Interviewer: What surface does this nanobody cover on its target, a Fis family transcriptional regulator from Alteromonadales?

The target sequence is: MRKSDKKLDNQIVKALTQVCHSALEDIDGFEWLTHTVNFDNFPESLKVVCIFDRNAKLAHYLKSDNKDSLTLMITKSLVDIGVELKNAQNQIELDSEENCTLYHGGNWRKRLA

The starting nanobody is: QLQLVESGGGLVQAGGSLRLSCTASGRTGRMGWFRQGPGKEREFVARITRSGGYTYYADSVKGRFTISRDNAKNTLYLQMNSLKSEDTAVYYCAAESFAVVRPFDDYESWGKGTRVTVSS

In silico complex, binder last:
């Protein structure tokens, strides 16, 4: 990883940490988020994965008046550091600990690979 | 800076049980237990979600160890049953700070460890 890529990744982490803080306060069932990126194909390869505890909570979020709030917060936070997602709908994913347990035994490394 | 303090380690005979505790100085995200045996690399033991609803275990301890947490007390537990000599290690508590984004395998804070010795 180049020094410039490391610096940019640190900026992404900092921006997404602010989103994580807000989501933990405002969104029932939100647990955590993470990202993956390949800087040789940036920003197209950037994926942000938002993880809920239960599928029932994820479904409630998707039916709520605030169903776009994670996408909006993530997109704005990234724009503030000069990162514009090419296709936010495909680059921001929602998932759950329940699904990771059901399909990958709780192993997020395996599920996100 | 989040502080983690483990306790409950000791000497136990094979087949016995111990309960480890880890008290955090503040709110935490995901938490886990790791261990390091004599002359070995540190290895994953168990992980628990922020809410406590979901757990994941290393194959070597599945069915014998139970991870749990009490968020009102900022405390993580490891119930260790049917202990074997190969469970002898220093056990470390690890935690993410509340609301901090980390790679999914990375923990921000670590305790100093508590020693478990399983005699045959």
């Amino acid at each position: 990883m180049r020094k410039s890529d490391k610096k940019l990744d640190n900026q992404i982490v900092k921006a997404l940490t602010q989103v994580c803080h807000s989501a933990l306060e405002d969104i029932d069932g939100f647990e955590w988020l993470t990202h993956t990126v390949n800087f040789d194909n940036f920003p197209e390869s950037l994926k942000v994965v938002c993880i809920f505890d239960r599928n029932a909570k994820l479904a409630h979020y998707l039916k709520s008046d605030n169903k776009d709030s994670l996408t909006l917060m993530i997109t704005k936070s990234l724009v503030d550091i000069g990162v514009e997602l090419k296709n936010a709908q495909n680059q921001i994913e929602l998932d759950s600990e329940e699904n990771c347990t059901l399909y990958h035994g709780g192993n997020w490394r395996k599920r996100l690979a | 800076q989040l502080q983690l303090v483990e306790s409950g380690g000791g000497l136990v005979q094979a087949g016995g049980s111990l309960r480890l505790s880890c008290t955090a100085s503040g709110r935490t995200g995901r938490m886990g237990w790791f261990r390091q045996g004599p002359g070995k690399e540190r290895e994953f033991v168990a992980r628990i979600t922020r809410s406590g609803g979901y757990t994941y275990y290393a194959d070597s301890v599945k069915g014998r160890f139970t991870i749990s947490r009490d968020n009102a007390k900022n405390t993580l537990y490891l119930q260790m049953n049917s202990l074997k000599s190969e469970d002898t290690a220093v056990y470390y508590c690890a935690a993410e700070s509340f609301a901090v984004v980390r790679p999914f395998d990375d923990y921000e804070s670590w305790g100093k460890g508590t020693r478990v010795t399983v005699s045959s």

Designer: It covers a largely hydrophobic helix and strand, around target Leu16, Trp32 and Leu33, and a polar region including Arg54, Glu97 and Arg109. Numbering is sequential along each chain, with no antibody scheme. All structures and shifts in binding here come from calculation, not experiment.

Interviewer: What do Phe98Pro, Ala99Gly and Val101Ile do in the binder?

Designer: Predicted binding is about the same, so the start remains the working design. Positions 98 and 99 now only graze the target helix. Ile101 keeps target Leu16 and Leu33, trading Thr17 and Cys20 for Thr34.

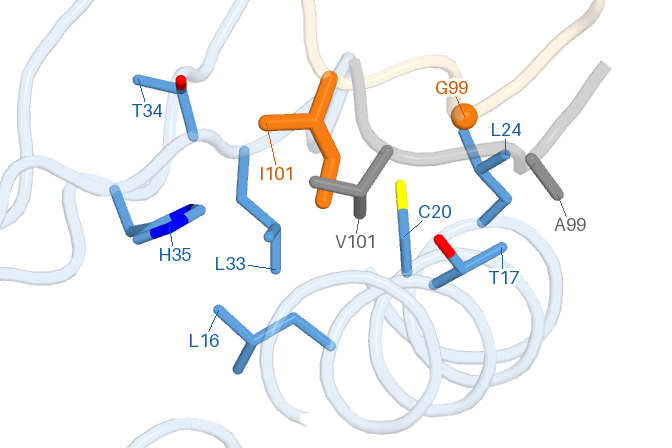
Val101Ile and Ala99Gly near target Leu16, Cys20 and Leu33, with old side chains gray, new ones orange and target residues blue. The close-ups each come from a single predicted structure, whose polar contacts are dashed; a bond that most other predictions lack is treated as absent in the text.

Interviewer: And Arg30Glu, Arg47Gln and Phe98Tyr?

Designer: They are expected to hurt. Glu30 gives up target Trp32 and sits near Glu97, where like charges probably repel. Gln47 loses the hydrogen bond to target Gly106, while Tyr98 still rests on Leu24.

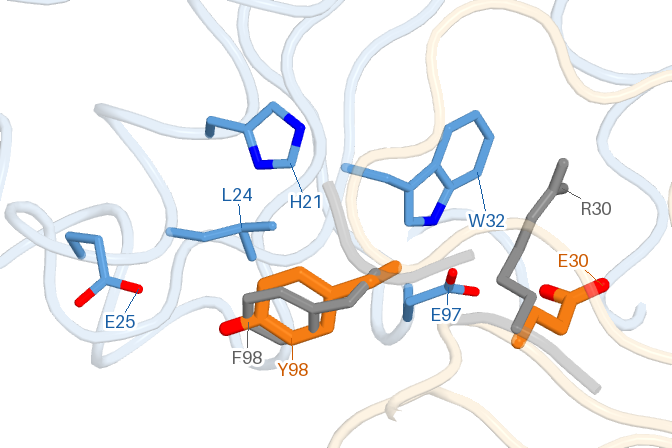
Phe98Tyr and Arg30Glu with target Leu24, Trp32 and Glu97.

Interviewer: What about Arg50Gln alone?

Designer: The calculation shows little difference, and arginine stays. Glutamine loses the salt bridge to target Glu31 and the contacts with Leu24 and Phe30. Its backbone still bonds to Glu31, suggesting the side chain contributes little overall.

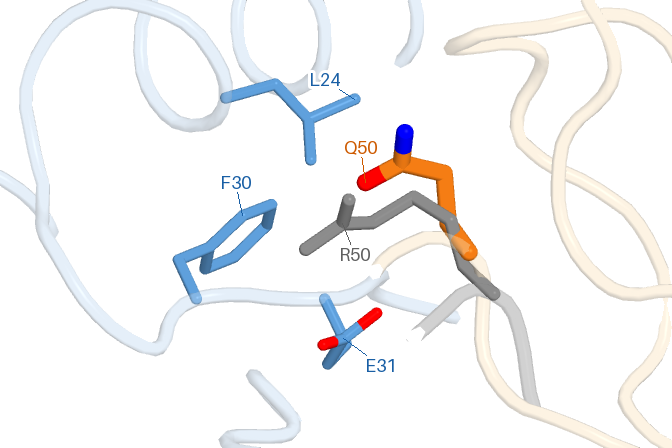
Arg50Gln beside target Leu24, Phe30 and Glu31.

Interviewer: How does Ala99Trp fare?

Designer: Predicted binding is weaker. Alanine touches target His21, whereas tryptophan lies against Leu16 and Thr17. Its bulk may shift the binder, since Arg47 and Tyr56 both lose target Gly106.

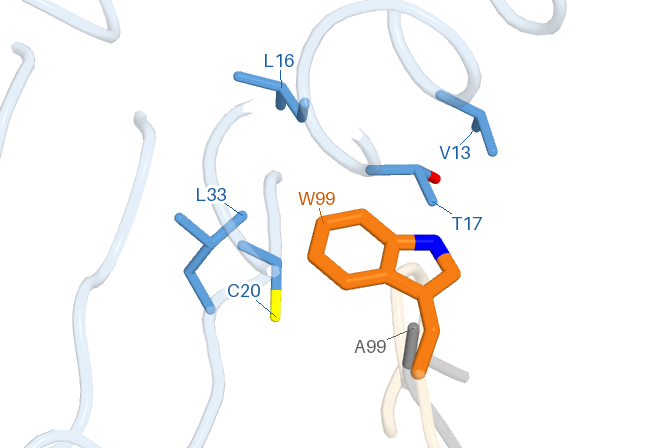
Ala99Trp near target Leu16 and Thr17, with the old binder laid onto the new pose.

Interviewer: What of Tyr54Gln, Tyr56Leu and Ala99Tyr?

Designer: Computed binding holds level, and none is kept. Gln54 picks up target Asp53 but drops Arg54, and Tyr99 covers more helix than alanine. Leu56 retains only target Gly105, so gains and losses may cancel.

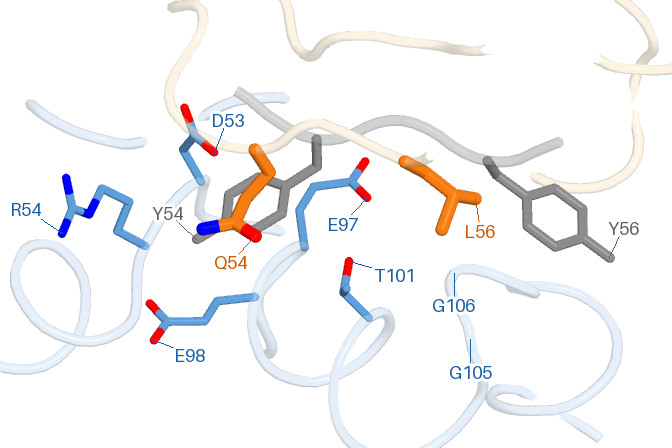
Tyr54Gln and Tyr56Leu with target Asp53, Glu97 and Gly105.

Interviewer: And Arg50His?

Designer: It is predicted to be roughly neutral, so the working design stands. Like glutamine, histidine keeps only the backbone bond to target Glu31, again suggesting that this salt bridge is dispensable.

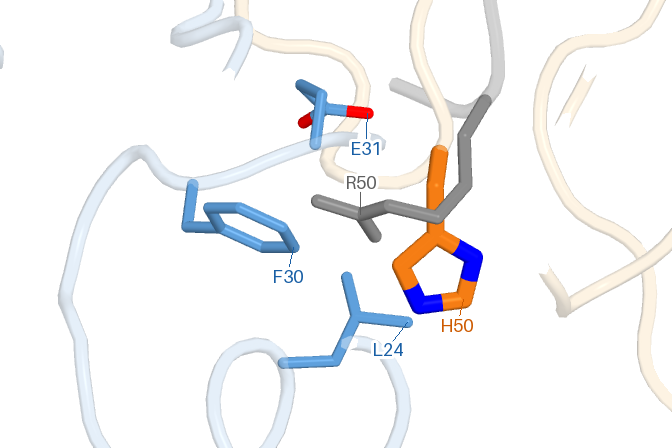
Arg50His beside target Leu24, Phe30 and Glu31.

Interviewer: What happens with Tyr54Lys, Val101Phe and Phe104Ile?

Designer: The calculation strongly disfavors them. The original residues touch three target patches, around Glu97, Leu16 and Trp108. This design cannot be placed reliably on the target, so no contact explains the drop.

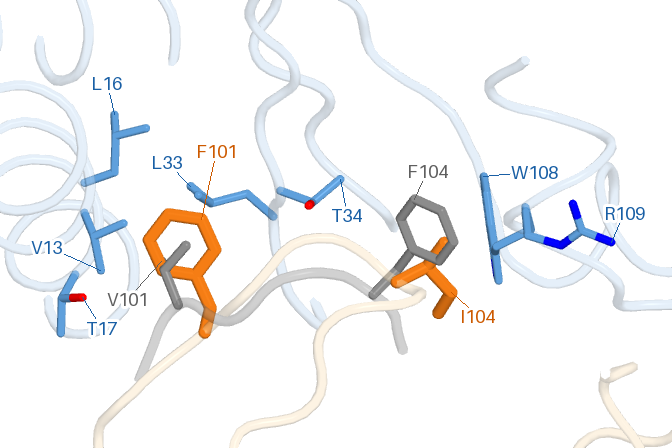
Val101Phe and Phe104Ile with target Leu16, Leu33 and Trp108.

Interviewer: How about Thr49Ser, Tyr54Thr and Ala99Gly?

Designer: Predicted binding is much stronger, making this the working design. Ser49 and Thr54 keep their contact with target Glu97 and add hydrogen bonds to Asp53, as do binder Ser51 and the backbone of Gly53. Gly99 only brushes the helix. Small hydroxyl side chains plausibly let the loop close around the carboxylate, though no single change can take the credit.

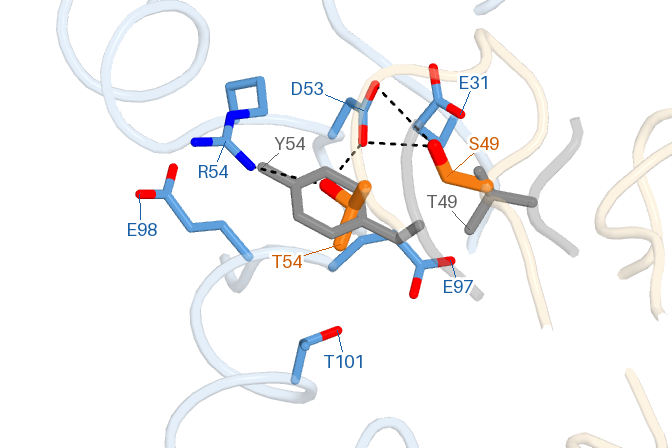
Tyr54Thr and Thr49Ser with target Asp53, Arg54 and Glu97.

Interviewer: What do Arg30Leu, Ser51Arg and Arg102Thr do?

Designer: They are expected to hurt badly. They remove side chains that touch target Glu97, hydrogen-bond to Glu31 and Asp53, and pair with Asp9, respectively. No dependable binding arrangement emerges, leaving the cause uncertain.

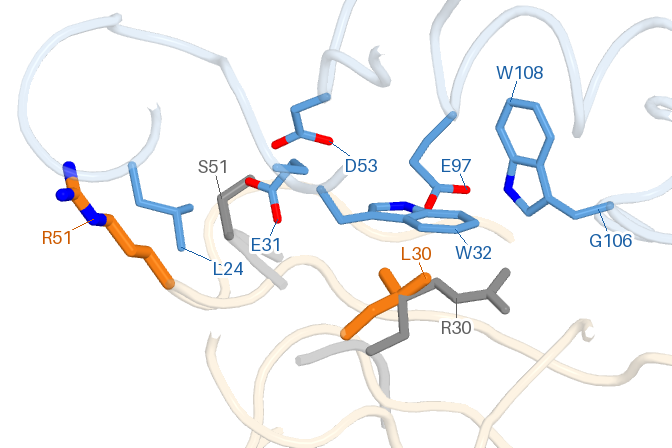
Arg30Leu and Ser51Arg with target Glu31, Asp53 and Glu97.

Interviewer: And Ser51Asn, Gly52Lys and Val101Pro?

Designer: Modelled binding is far weaker. Asn51 exchanges bonds to target Glu31 and Asp53 for one to Phe30, and Lys52 adds little contact. Pro101 still meets target Leu16 and Leu33 but loses the backbone bond to Thr34, perhaps because proline has no amide hydrogen.

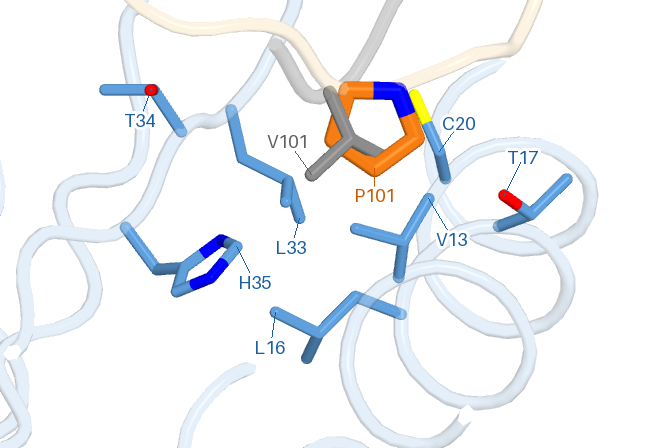
Val101Pro near target Leu16, Leu33 and Thr34.

Interviewer: What about Ser49Asn by itself?

Designer: It is heavily disfavored by the calculation. Asparagine still bonds to target Asp53 but leaves Glu97, while binder Arg47, Gly53 and Thr54 each lose a hydrogen bond. The larger side chain seems to disturb a closely fitted network.

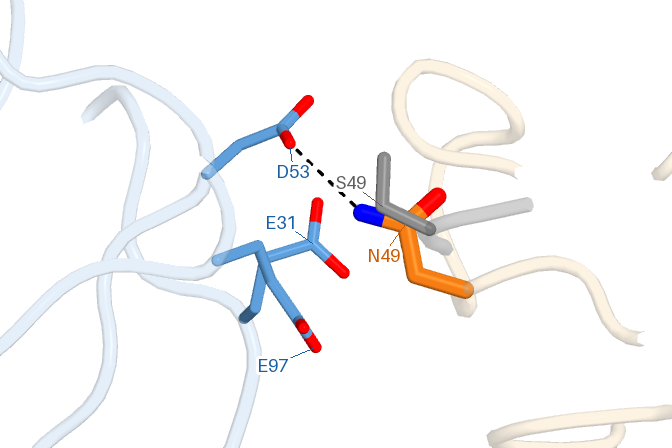
Ser49Asn among target Glu31, Asp53 and Glu97.

Interviewer: How does Phe104Pro fare?

Designer: It is expected to help, and joins the working design. Phenylalanine contacts target Arg109, whereas proline nestles against Trp108 and Leu112, and binder Val101 regains its backbone bond to target Thr17. A compact, rigid ring may suit this hydrophobic patch.

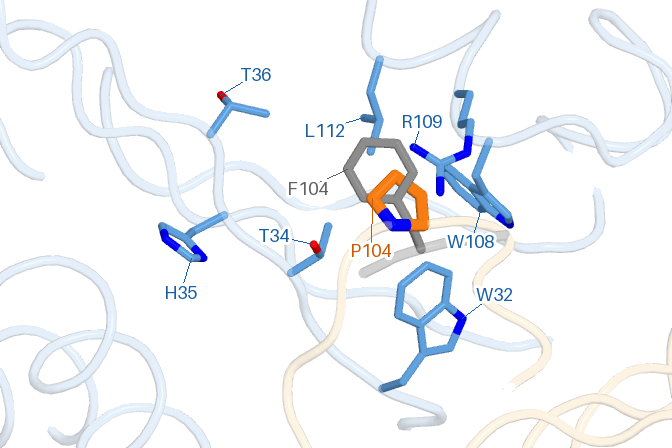
Phe104Pro with target Trp108, Arg109 and Leu112.

Interviewer: What of Ser49Asn, Val101Leu and Pro104Glu together?

Designer: Predicted binding falls sharply. Glu104 abandons target Trp108 and Leu112 and hardly reaches Arg109, while Leu101 keeps Leu16 and Leu33. Asn49, already costly alone, again leaves target Glu97, so the share of the other changes is unclear.

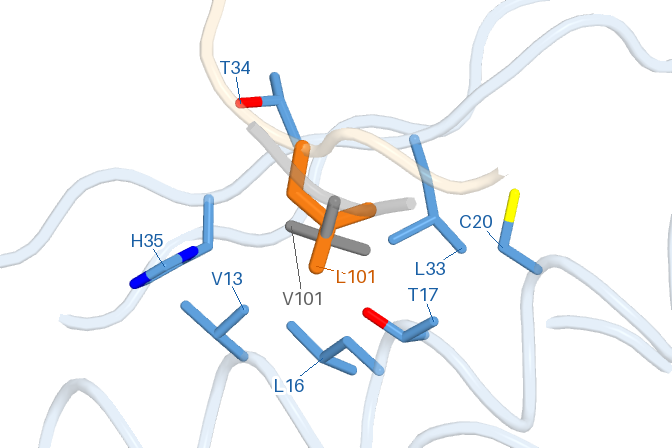
Val101Leu near target Val13, Leu16 and Leu33.

Interviewer: And Val101Ile alone?

Designer: The calculation disfavors it. Isoleucine adds target Val13 to valine's contacts but loses the backbone bond to Thr17. The extra carbon may displace the loop here, although the earlier design pairing it with Pro98 and Gly99 comes out neutral.

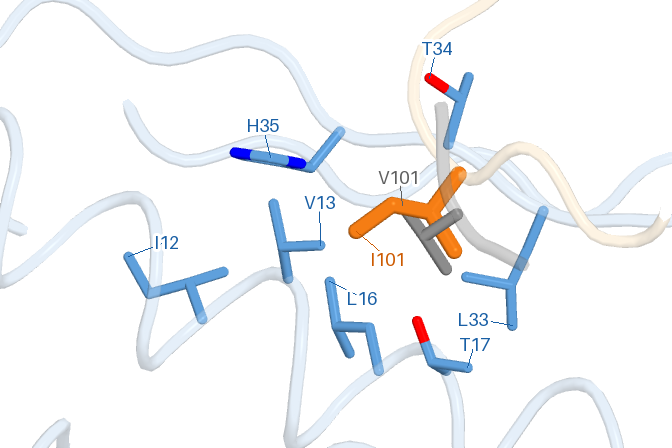
Val101Ile near target Val13, Leu16 and Thr17.

Interviewer: What happens with Thr54Tyr, Arg102Pro and Glu108Asp?

Designer: Expected binding is much weaker. Tyr54 covers more surface but loses threonine's hydrogen bonds to target Asp53 and Arg54, and binder Ser49 also releases Asp53. Pro102 forfeits a backbone bond to target Thr34, while binder position 108 has no lasting contact either way. Added packing apparently cannot replace those bonds.

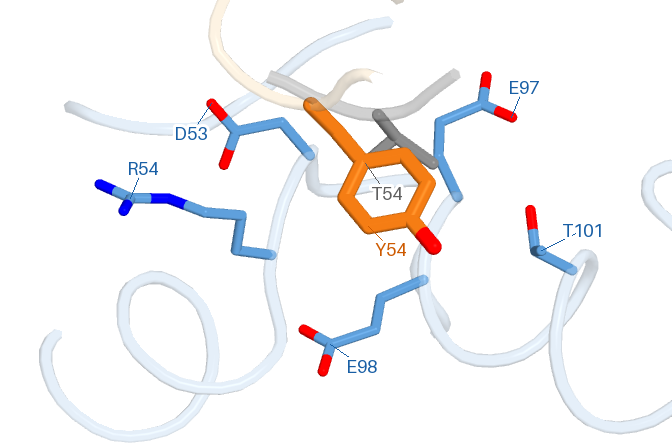
Thr54Tyr with target Asp53, Arg54 and Glu97.

Interviewer: How about Phe98Pro, Pro103Asp and Tyr107Phe?

Designer: Predicted binding is stronger, and all three enter the working design. Where Pro103 only skims target Thr34, Asp103 forms a salt bridge with Arg109. Pro98 largely withdraws from target Leu24, binder Gly99 gains a backbone bond with target Leu33, and Phe107, like tyrosine, makes no stable contact. Charge pairing and loop reshaping could both contribute.

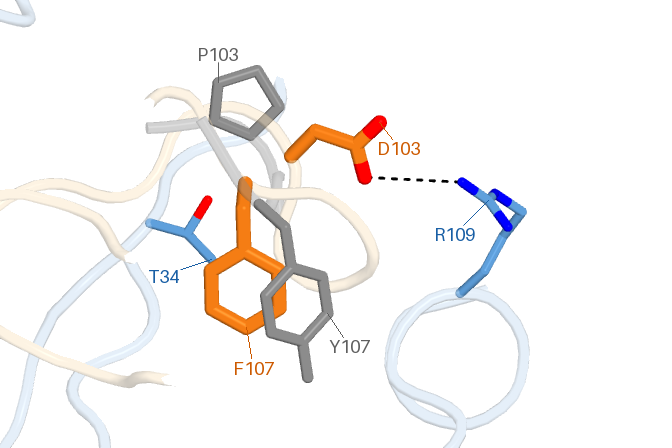
Pro103Asp and Tyr107Phe with target Thr34 and Arg109.

Interviewer: What does Pro104Met do?

Designer: It is expected to hurt. Methionine keeps target Trp32 and Trp108 and swaps Thr34 for Leu112, but binder Asp105 loses its bonds to the backbone of target Trp108 and Arg109. Proline probably helps position its neighbor.

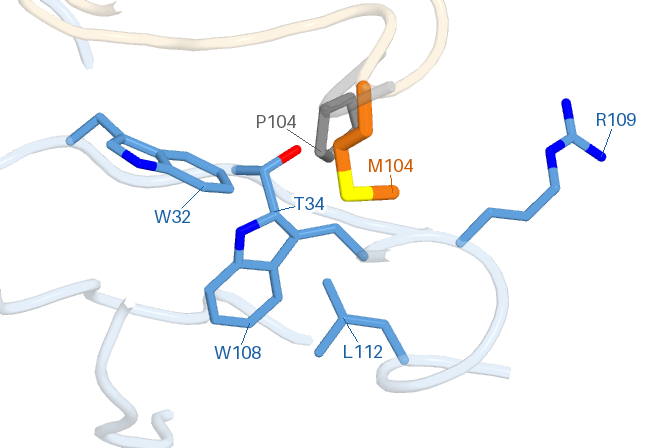
Pro104Met among target Trp32, Trp108 and Leu112.

Interviewer: And Arg47Phe, Arg50Asn and Gly53Ala?

Designer: Computed binding weakens. Phe47 lies against target Glu97 and cannot supply arginine's hydrogen bond to Gly106. Asn50 keeps target Glu31 but loses Leu24 and Phe30. Ala53 touches target Arg54 without glycine's backbone bonds to Asp53 and Arg54, possibly because it is less flexible.

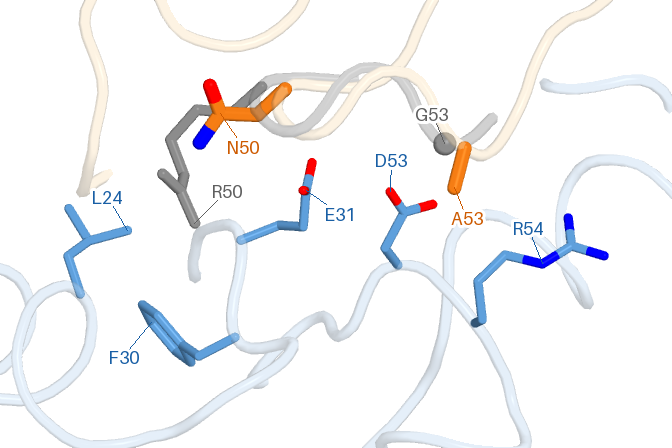
Arg50Asn and Gly53Ala with target Glu31, Asp53 and Arg54.

Interviewer: What about Arg30Lys, Gly52Leu and Asp105Phe?

Designer: They are strongly disfavored by the calculation. In the working design, Arg30 rests on target Trp32, Gly52 grazes Asp53, and Asp105 bonds to Trp108 and Arg109. Phenylalanine cannot keep the salt bridge to Arg109, but without a trustworthy model of the complex that explanation is tentative.

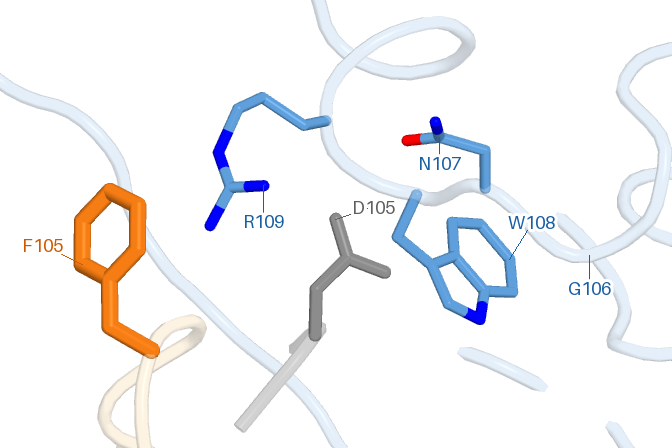
Asp105Phe near target Trp108 and Arg109, with the variant laid onto the earlier design's pose.

Interviewer: Which design comes out best overall?

Designer: The one carrying Thr49Ser, Tyr54Thr, Phe98Pro, Ala99Gly, Pro103Asp, Phe104Pro and Tyr107Phe. Its predicted binding is far stronger than the start's, and its interface is modelled with confidence.

Its sequence is: QLQLVESGGGLVQAGGSLRLSCTASGRTGRMGWFRQGPGKEREFVARISRSGGTTYYADSVKGRFTISRDNAKNTLYLQMNSLKSEDTAVYYCAAESPGVVRDPDDFESWGKGTRVTVSS

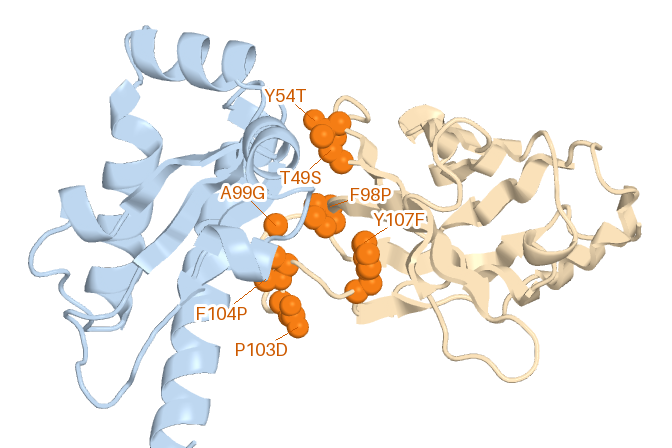
The whole final complex, with the target pale blue, the binder pale orange and side chains that differ from the start as orange spheres.

Interviewer: So what does this target want from a binder?

Designer: The predictions favor small hydrogen-bonding residues around target Asp53: binder Ser49, Ser51, Gly53 and Thr54. Nearby, binder Arg47 and Tyr56 hold the target backbone at Gly106 and Gly105, while position 50 tolerates glutamine or histidine in the starting design.

Along the hydrophobic stretch, they favor compact residues. Binder Gly99 and Val101 pair with the backbone of target Leu33, and Val100 covers the helix. Binder Pro104 fits against target Trp32 and Trp108, flanked by Asp103 and Asp105, which both pair with target Arg109. Binder Arg102 pairs with target Asp9.

The clearest things to avoid in the binder are asparagine at 49, tryptophan at 99, methionine in place of Pro104, and isoleucine alone at 101. Combined changes also argue, less directly, against negative charge near target Glu97 and against bulk or proline where they would break hydrogen bonds.